# A nanobody against the helical face of Cas2

A tyrosine at the end of a helix is the landmark of this site on the CRISPR-associated protein Cas2 from Priestia megaterium. A threonine sits next to it, with acidic side chains on either flank. The binder is a nanobody that meets this surface with its CDR3 loop.

Target sequence: MGVYVVSYDLMNNETPKDYRRVIGAIKELGDAKEFQRSVWLLKTTKSTTEIRDYLKTYIDSDDSLFVGNVVSYASSNLPKDISDTMFSDWSKPVS

Starting nanobody: QVQLQESGGGLVQAGGSLRLSCAASGGSLSNYVMGWFRQAPGKEREFVAASIWSDGSTYYADSVRGRFTISRDNAKNTVYLEMNSLKPEDTAVYYCAARRPPKTIRLPSIYFLFWGQGTQVTVSS

Computed backbone of the complex, before any changes:
Amino acid sequence: MGVYVVSYDLMNNETPKDYRRVIGAIKELGDAKEFQRSVWLLKTTKSTTEIRDYLKTYIDSDDSLFVGNVVSYASSNLPKDISDTMFSDWSKPVS
Amino acid sequence: QVQLQESGGGLVQAGGSLRLSCAASGGSLSNYVMGWFRQAPGKEREFVAASIWSDGSTYYADSVRGRFTISRDNAKNTVYLEMNSLKPEDTAVYYCAARRPPKTIRLPSIYFLFWGQGTQVTVSS
Repeated sequence: MGVYVVSYDLMNNETPKDYRRVIGAIKELGDAKEFQRSVWLLKTTKSTTEIRDYLKTYIDSDDSLFVGNVVSYASSNLPKDISDTMFSDWSKPVS
Repeated sequence: QVQLQESGGGLVQAGGSLRLSCAASGGSLSNYVMGWFRQAPGKEREFVAASIWSDGSTYYADSVRGRFTISRDNAKNTVYLEMNSLKPEDTAVYYCAARRPPKTIRLPSIYFLFWGQGTQVTVSS
């Protein structure tokens, strides 16, 4: 079980429906919480590439998508439930 | 989150027929791409058939085209796989799978998130 940062930037002609589509897909992959605008933490058993490949099917070819496996973090002014729920049983990334 | 339950598997003679059912709960089938996959011992899970919600399109693996039919009953929230002219090589565990409709359709099993527990189909010669 790993924790991932997922970030997207929907280019050209983005609509509320376009955002709902990618957000819904992120939430379906596991336990997900948005901690900054368009930046999510995702707790899942899926690999970095599995997350990326799945989410790519919900966005356009000119949209950008970043997926990173978290190995260490530090934060300021994040909601307590983010750190309490997402990292409470956090383990090192599976190589 | 949608939950899927397969039924209808069993033992059948070659040339026979079976109908598999996949009942969905926790979500409406009308909101999903539905698929059937199968896995024989020692082999990778392979695509069998899919039904696309938005336009009613159906897709079949070459090995089953003309023999298998996928269908939906949205009122019963159930997808079916009607299997005719069964062959011993159709022996496998059959899985029902779902995903929310993407902008780009991809049918390999890696792209489906919601899975049933599987039902065994055994075709004897």

All structures and outcomes here come from computation, not from an assay. Numbering runs sequentially along each chain, with no antibody scheme. Changes are always in the nanobody, and each trial is compared with the parent, meaning the best design so far.

## The E28 flank and the CDR3 backbone

Trial 1 is F114Y, at a phenylalanine that only grazes target E28. The modelled interface after this change is plausibly more stable. The new hydroxyl hydrogen-bonds to E28, probably turning a marginal contact into a useful polar one. Y114 is carried forward.

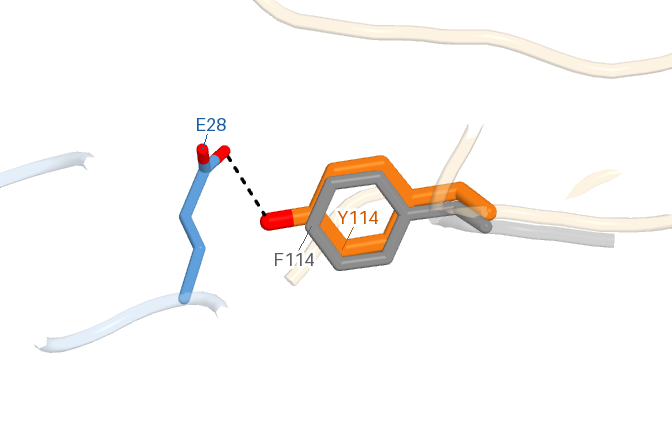
F114Y beside target E28, with the old side chain gray, the new one orange and target residues blue. Each close-up shows one of several predicted models, with close polar atoms joined by dashes; the discussion ignores those that don't recur across predictions.

Trial 2 is P101L/P108G. P101 brushes target Y58, and P108 makes no lasting contact. What the pair does, basically, is boost predicted binding. L101 still only brushes Y58 and G108 stays off the target, so contacts don't explain the gain. Losing prolines may let the loop settle better, though neither change can be credited alone. Both join the parent.

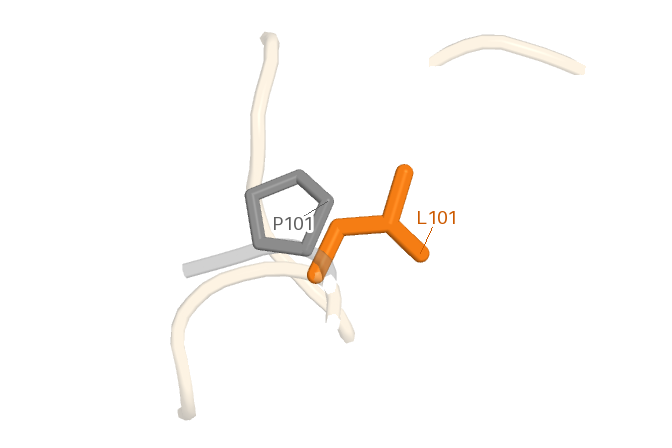
P101L, with no target residue near enough to draw.

Trial 3 is L113A, at a leucine lying against target E28, L29 and Y54. Judged against the parent, it confers diminished predicted binding. Alanine reaches only E28, and although the nanobody's Y114 now leans on E28 too, the lost hydrophobic contact with L29 and Y54 probably matters more.

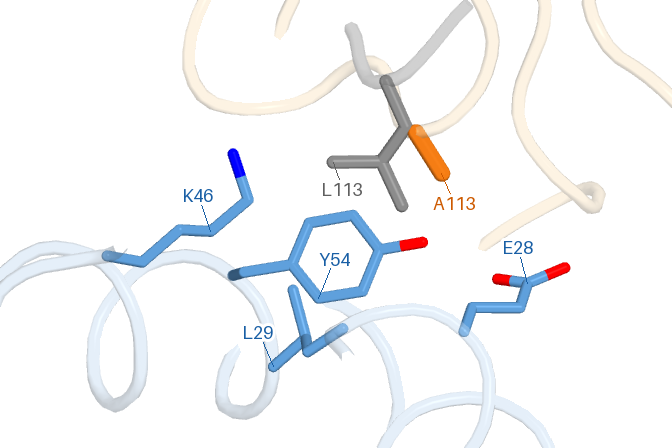
L113A among target E28, L29, K46 and Y54.

## Around T57 and Y58

Trial 4 is R99G/L113M. R99 hydrogen-bonds to target T57 and Y58, while L113 covers E28, L29 and Y54. The interface is plausibly far less stable, and the model cannot place the nanobody reliably. Glycine has no side chain to make those hydrogen bonds, a likely cause, though the methionine may contribute.

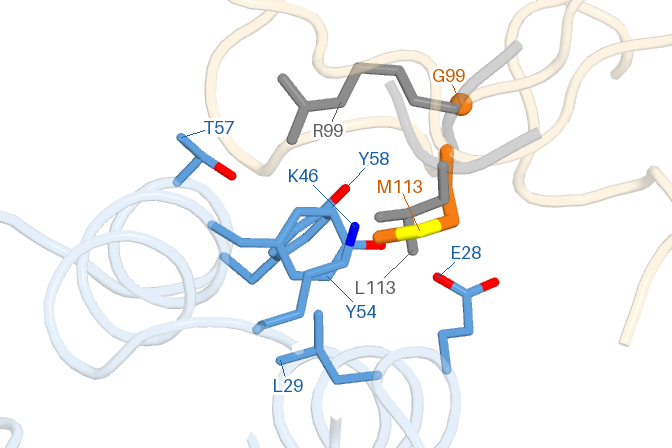
R99G/L113M with target E28, L29, Y54, T57 and Y58.

Trial 5 is R99H/L101I/Y114F. In the parent, R99 bonds to target T57 and Y58, L101 grazes Y58, and Y114 bonds to E28. Together the changes sharply reduce predicted binding. H99 keeps only the Y58 bond, I101 skims R21 and Y58, and F114 rests on E28. Elsewhere, nanobody Y32 gains a hydrogen bond to E28 and K103 presses closer to D60, but R106 leaves T57 and Y111 leaves D53. Histidine may be too short to stand in for arginine, although it isn't tested alone.

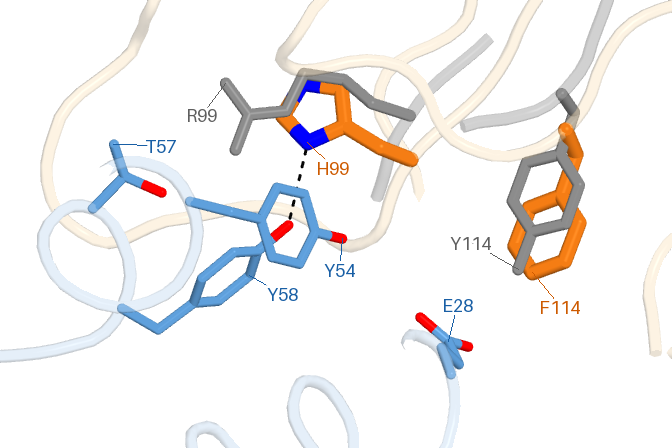
R99H and Y114F with target E28, Y54, T57 and Y58.

Trial 6 is R100P. This arginine forms a salt bridge with target E28, hydrogen-bonds to the G24 backbone and lies along G24, E28 and Y58, while its own backbone bonds to Y58. Against the parent, proline confers weaker computed binding. It keeps the backbone bond and some E28 contact, but the rest goes, and nanobody L113 slips off target L29. Arginine's reach and charge both seem useful here.

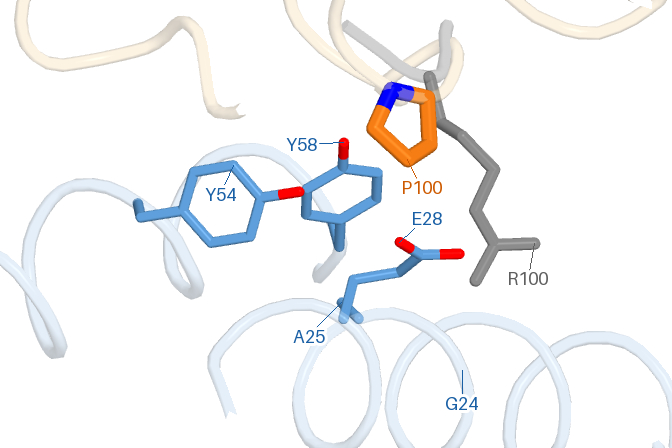
R100P with target G24, A25, E28, Y54 and Y58.

Trial 7 is R100P/T104M/Y114S. R100 and Y114 both engage target E28, and T104 makes a backbone-to-backbone hydrogen bond with T57. The predicted interface is much less stable. M104 keeps that bond and adds contact with T57, and R99 settles against Y58. However, P100 again lacks the salt bridge and S114 falls short of the target. Weakening the hold on E28 from both positions may explain why this fares worse than R100P alone.

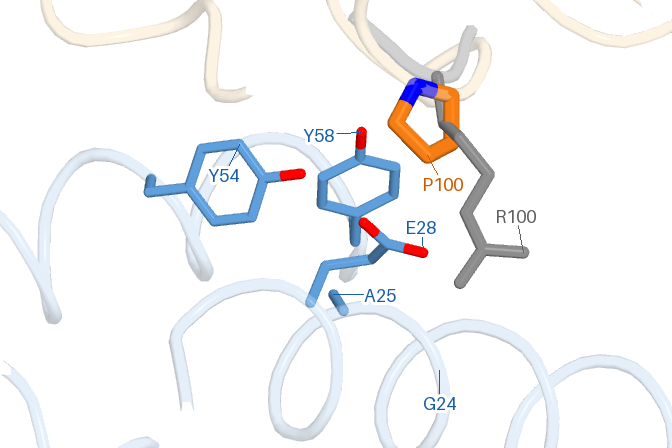
R100P in the triple variant, with target G24, E28, Y54 and Y58.

Trial 8 is L29S/L101P/R106S. The nanobody's own L29, in CDR1, has no regular target contact, while L101 brushes target Y58 and R106 lies against T57. The net effect is to reduce expected binding. S29 stays clear, P101 still brushes Y58, and S106 only skims T57. The thinner T57 contact or the restored proline could be responsible.

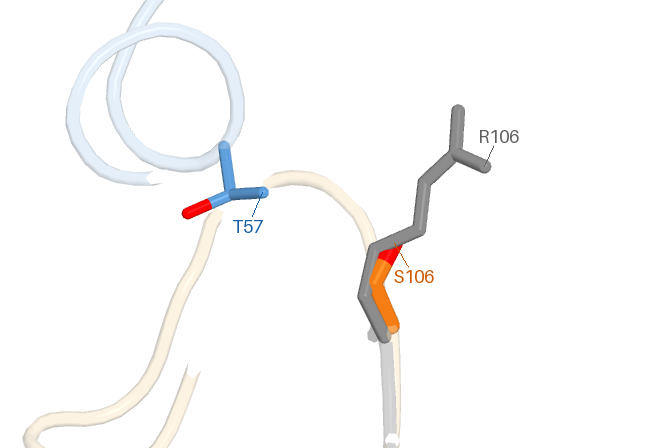
R106S beside target T57.

## From E28 across to D60

Trial 9 is R100F/K103I. R100 pairs with target E28. K103 pairs with D60, runs along R21, Y58 and I59, and bonds backbone to backbone with T57, though its charge sits close to the positive R21. Relative to the parent, predicted binding is greatly diminished. Both backbone bonds and much of the packing survive, and nanobody Y32 bonds to E28, but the salt bridges, the G24 hydrogen bond and the I59 contact disappear. Hydrophobic bulk seems a poor substitute for charge pairing.

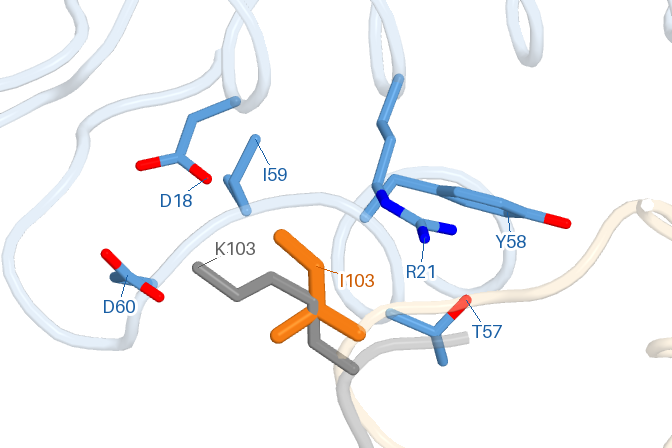
K103I with target D18, R21, T57, Y58, I59 and D60.

Trial 10 is R99S/T104L, replacing the arginine that bonds to target T57 and Y58 and the threonine whose backbone bonds to T57. The modelled interface is far less stable, with no dependable docking arrangement. Leucine could in principle keep a backbone bond, so suspicion falls on the short serine, in line with the other replacements of R99.

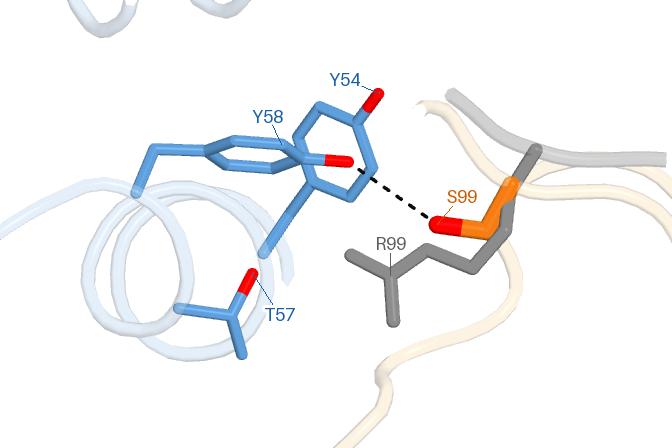
R99S with target Y54, T57 and Y58.

Trial 11 is K103M/Y114H. K103 carries the salt bridge to target D60, and Y114 the hydrogen bond to E28. Basically, the pair lowers predicted binding. M103 keeps the backbone bond and lies along R21, Y58, I59 and D60, while H114 and nanobody Y32 both bond to E28. The salt bridge is the obvious loss, which suggests lysine's charge is worth having even near R21.

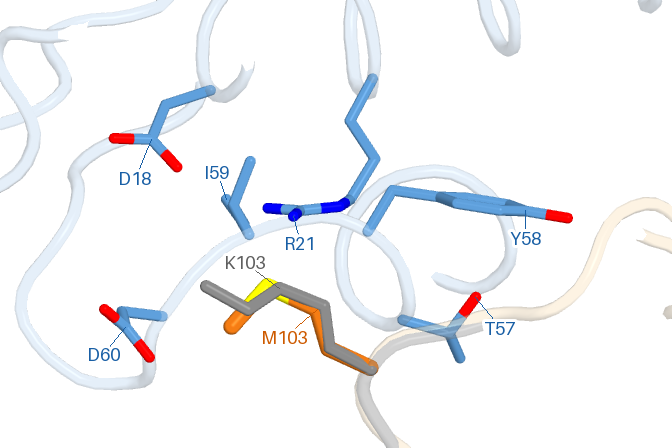
K103M with target D18, R21, T57, Y58, I59 and D60.

Trial 12 is R100Y/L113M. R100 spans target G24, E28 and Y58, and L113 touches E28, L29 and Y54. Compared with the parent, this confers much weaker computed binding. Y100 holds only Y58, and M113 shifts to L29, K46 and Y54. Neither now touches E28, and giving up that glutamate is the likely cost.

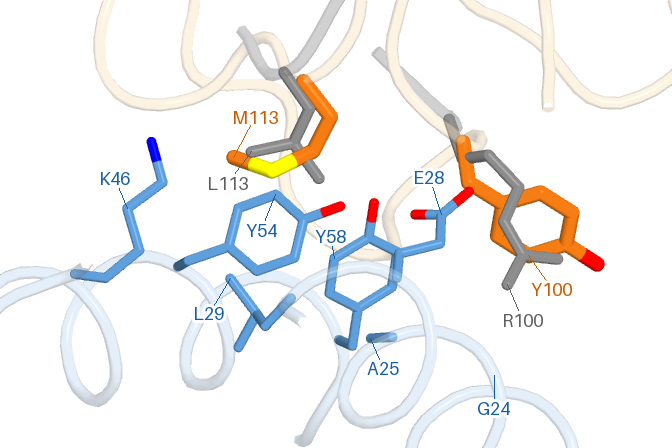
R100Y/L113M with target G24, E28, L29, K46, Y54 and Y58.

## Along the helix from D53 to Y58

Trial 13 is P102F/K103T. P102 nestles against target T57 and Y58, and K103 stretches to D60. The interface is plausibly far less stable, and the prediction settles on no trustworthy complex. Phenylalanine may crowd the helix, while threonine cannot supply lysine's salt bridge.

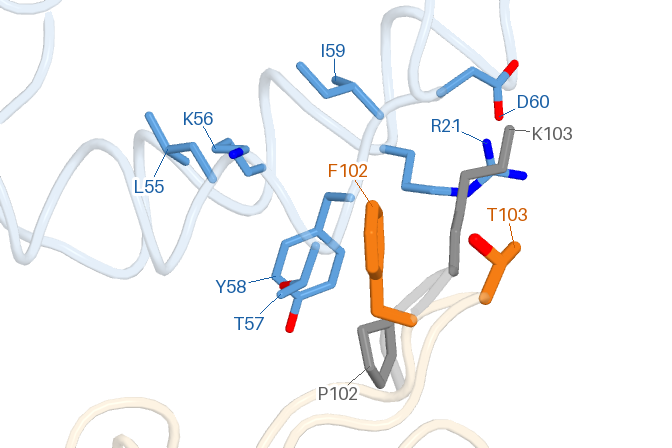
P102F/K103T overlaid on the parent's pose, with target R21, T57, Y58, I59 and D60.

Trial 14 is P102V/I110P/Y111P. P102 sits on target T57 and Y58, I110 grazes D53, and Y111 covers D53, Y54 and T57. What this set does is cut predicted binding severely, leaving the nanobody's position uncertain. Consecutive prolines probably distort the loop, on top of removing the aromatic ring that covers the helix.

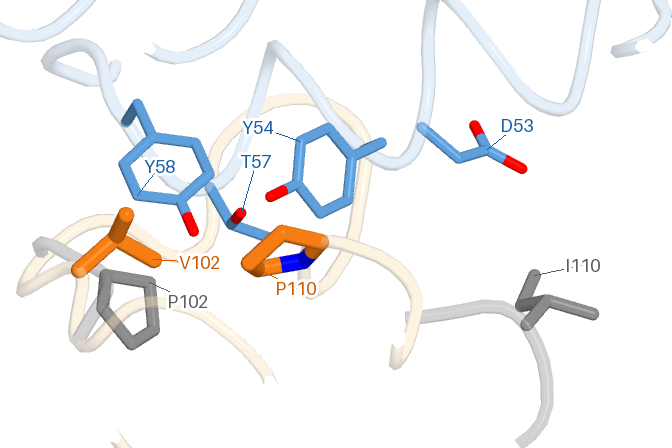
P102V and I110P overlaid on the parent's pose, with target D53, Y54, T57 and Y58.

Trial 15 is P102F/R106F/Y111G. All the old residues touch target T57, with P102 also on Y58 and Y111 also on D53 and Y54. Judged against the parent, expected binding is far weaker, again without a credible placement. Added bulk and the gap left by glycine could each spoil the fit.

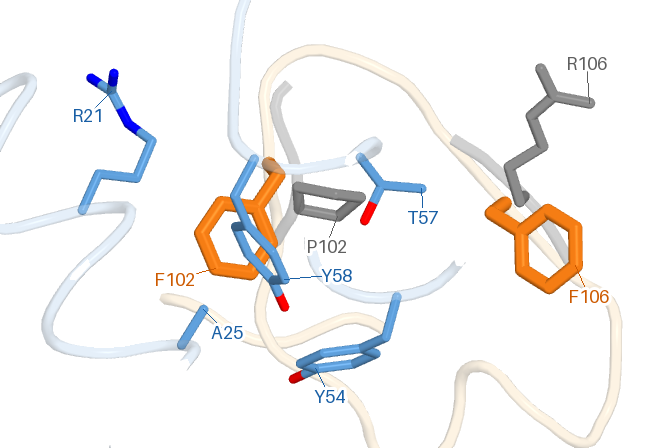
P102F and R106F overlaid on the parent's pose, with target Y54, T57 and Y58.

Trial 16 is R106G, removing a side chain that rests on target T57. The modelled interface is plausibly less stable. G106 makes no sustained contact, so a side chain here appears to help, whether by touching T57 or by steadying the loop.

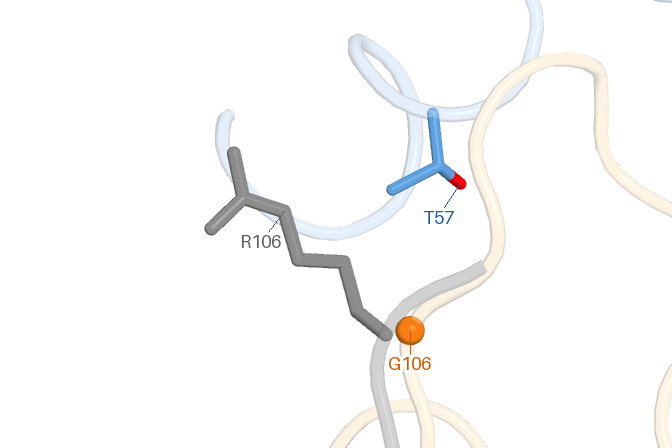
R106G beside target T57.

Trial 17 is T104S/R106I/Y111F. T104 bonds through its backbone to target T57, R106 leans on T57, and Y111 lies across D53, Y54 and T57. The combined effect is a large drop in predicted binding. The new residues keep all these contacts, so the cause isn't evident. Altered loop preferences or the missing tyrosine hydroxyl are only guesses.

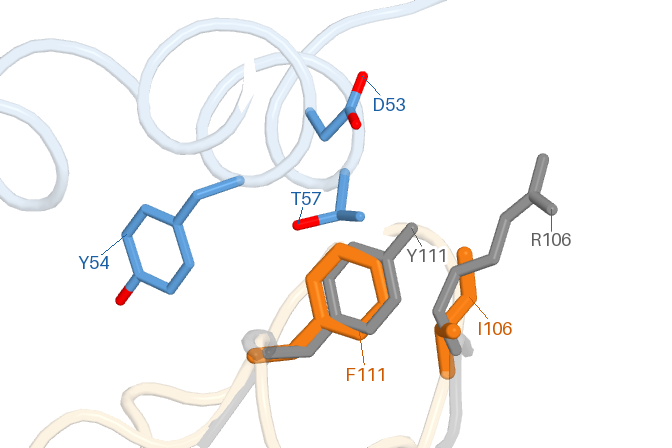
R106I and Y111F with target D53, Y54 and T57.

Trial 18 is R106E/I110R/Y114F. R106 rests on target T57, I110 just reaches D53, and Y114 hydrogen-bonds to E28. Against the parent, the set confers improved predicted binding. E106 keeps the T57 contact, and R110 lies against D53 and forms a salt bridge with it. F114 rests on E28, nanobody Y32 contacts and hydrogen-bonds to that glutamate, and T104 gains packing with T57. The new salt bridge is an attractive explanation, though no variant isolates it. All three changes are kept.

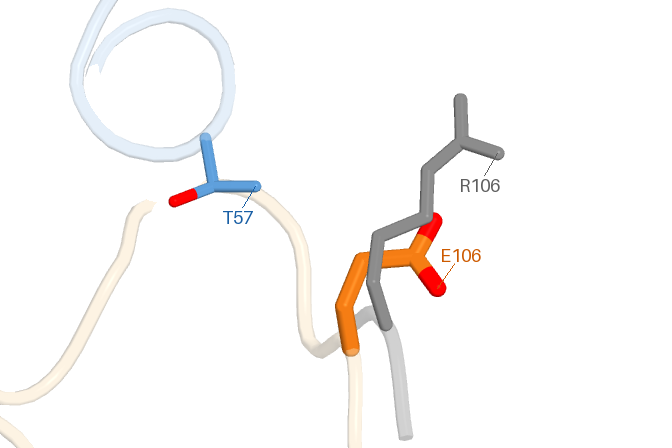
R106E beside target T57.

## What the Cas2 surface wants

The best design overall comes from trial 18. It carries P101L/R106E/P108G/I110R, with position 114 back to its original phenylalanine. Its predicted binding is far better than the start's, though the modelled interface is only moderately confident.

Final nanobody: QVQLQESGGGLVQAGGSLRLSCAASGGSLSNYVMGWFRQAPGKEREFVAASIWSDGSTYYADSVRGRFTISRDNAKNTVYLEMNSLKPEDTAVYYCAARRLPKTIELGSRYFLFWGQGTQVTVSS

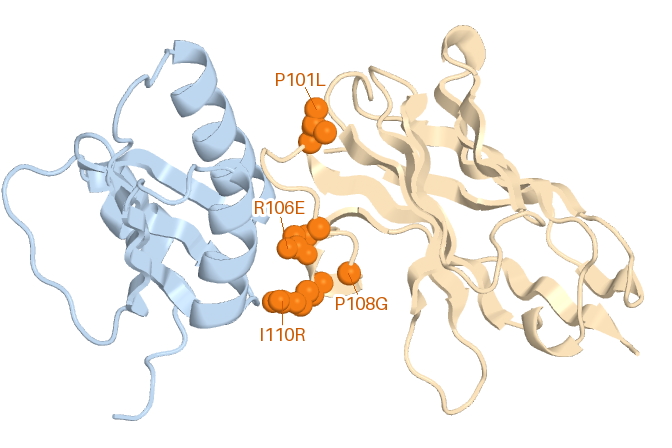
The final complex, target pale blue and nanobody pale orange, with side chains that differ from the start as orange spheres.

The predictions favor long, positive side chains facing the target's acids: R100 for E28, R110 for D53, and K103 for D60 and, in the final model, D18.

In the middle, they favor R99 hydrogen-bonding to target T57 and Y58, with compact P102 and aromatic Y111 against the helix and the backbones of 100, 103 and 104 bonded to it. The evidence for R99, P102 and Y111 comes only from combined changes. Position 106 seems to need a side chain that reaches T57, but not a positive charge.

On the E28 flank, leucine at 113 suits target L29 and Y54. A hydrogen bond to E28 also looks useful, from either Y114 or Y32, although it does not rescue losses elsewhere. Away from close contact, L101 and G108 together are preferred over prolines.

The predictions argue against neutral replacements at 100 and 103, shorter residues at 99, stripping back 106 or 113, and combinations that replace P102 or Y111.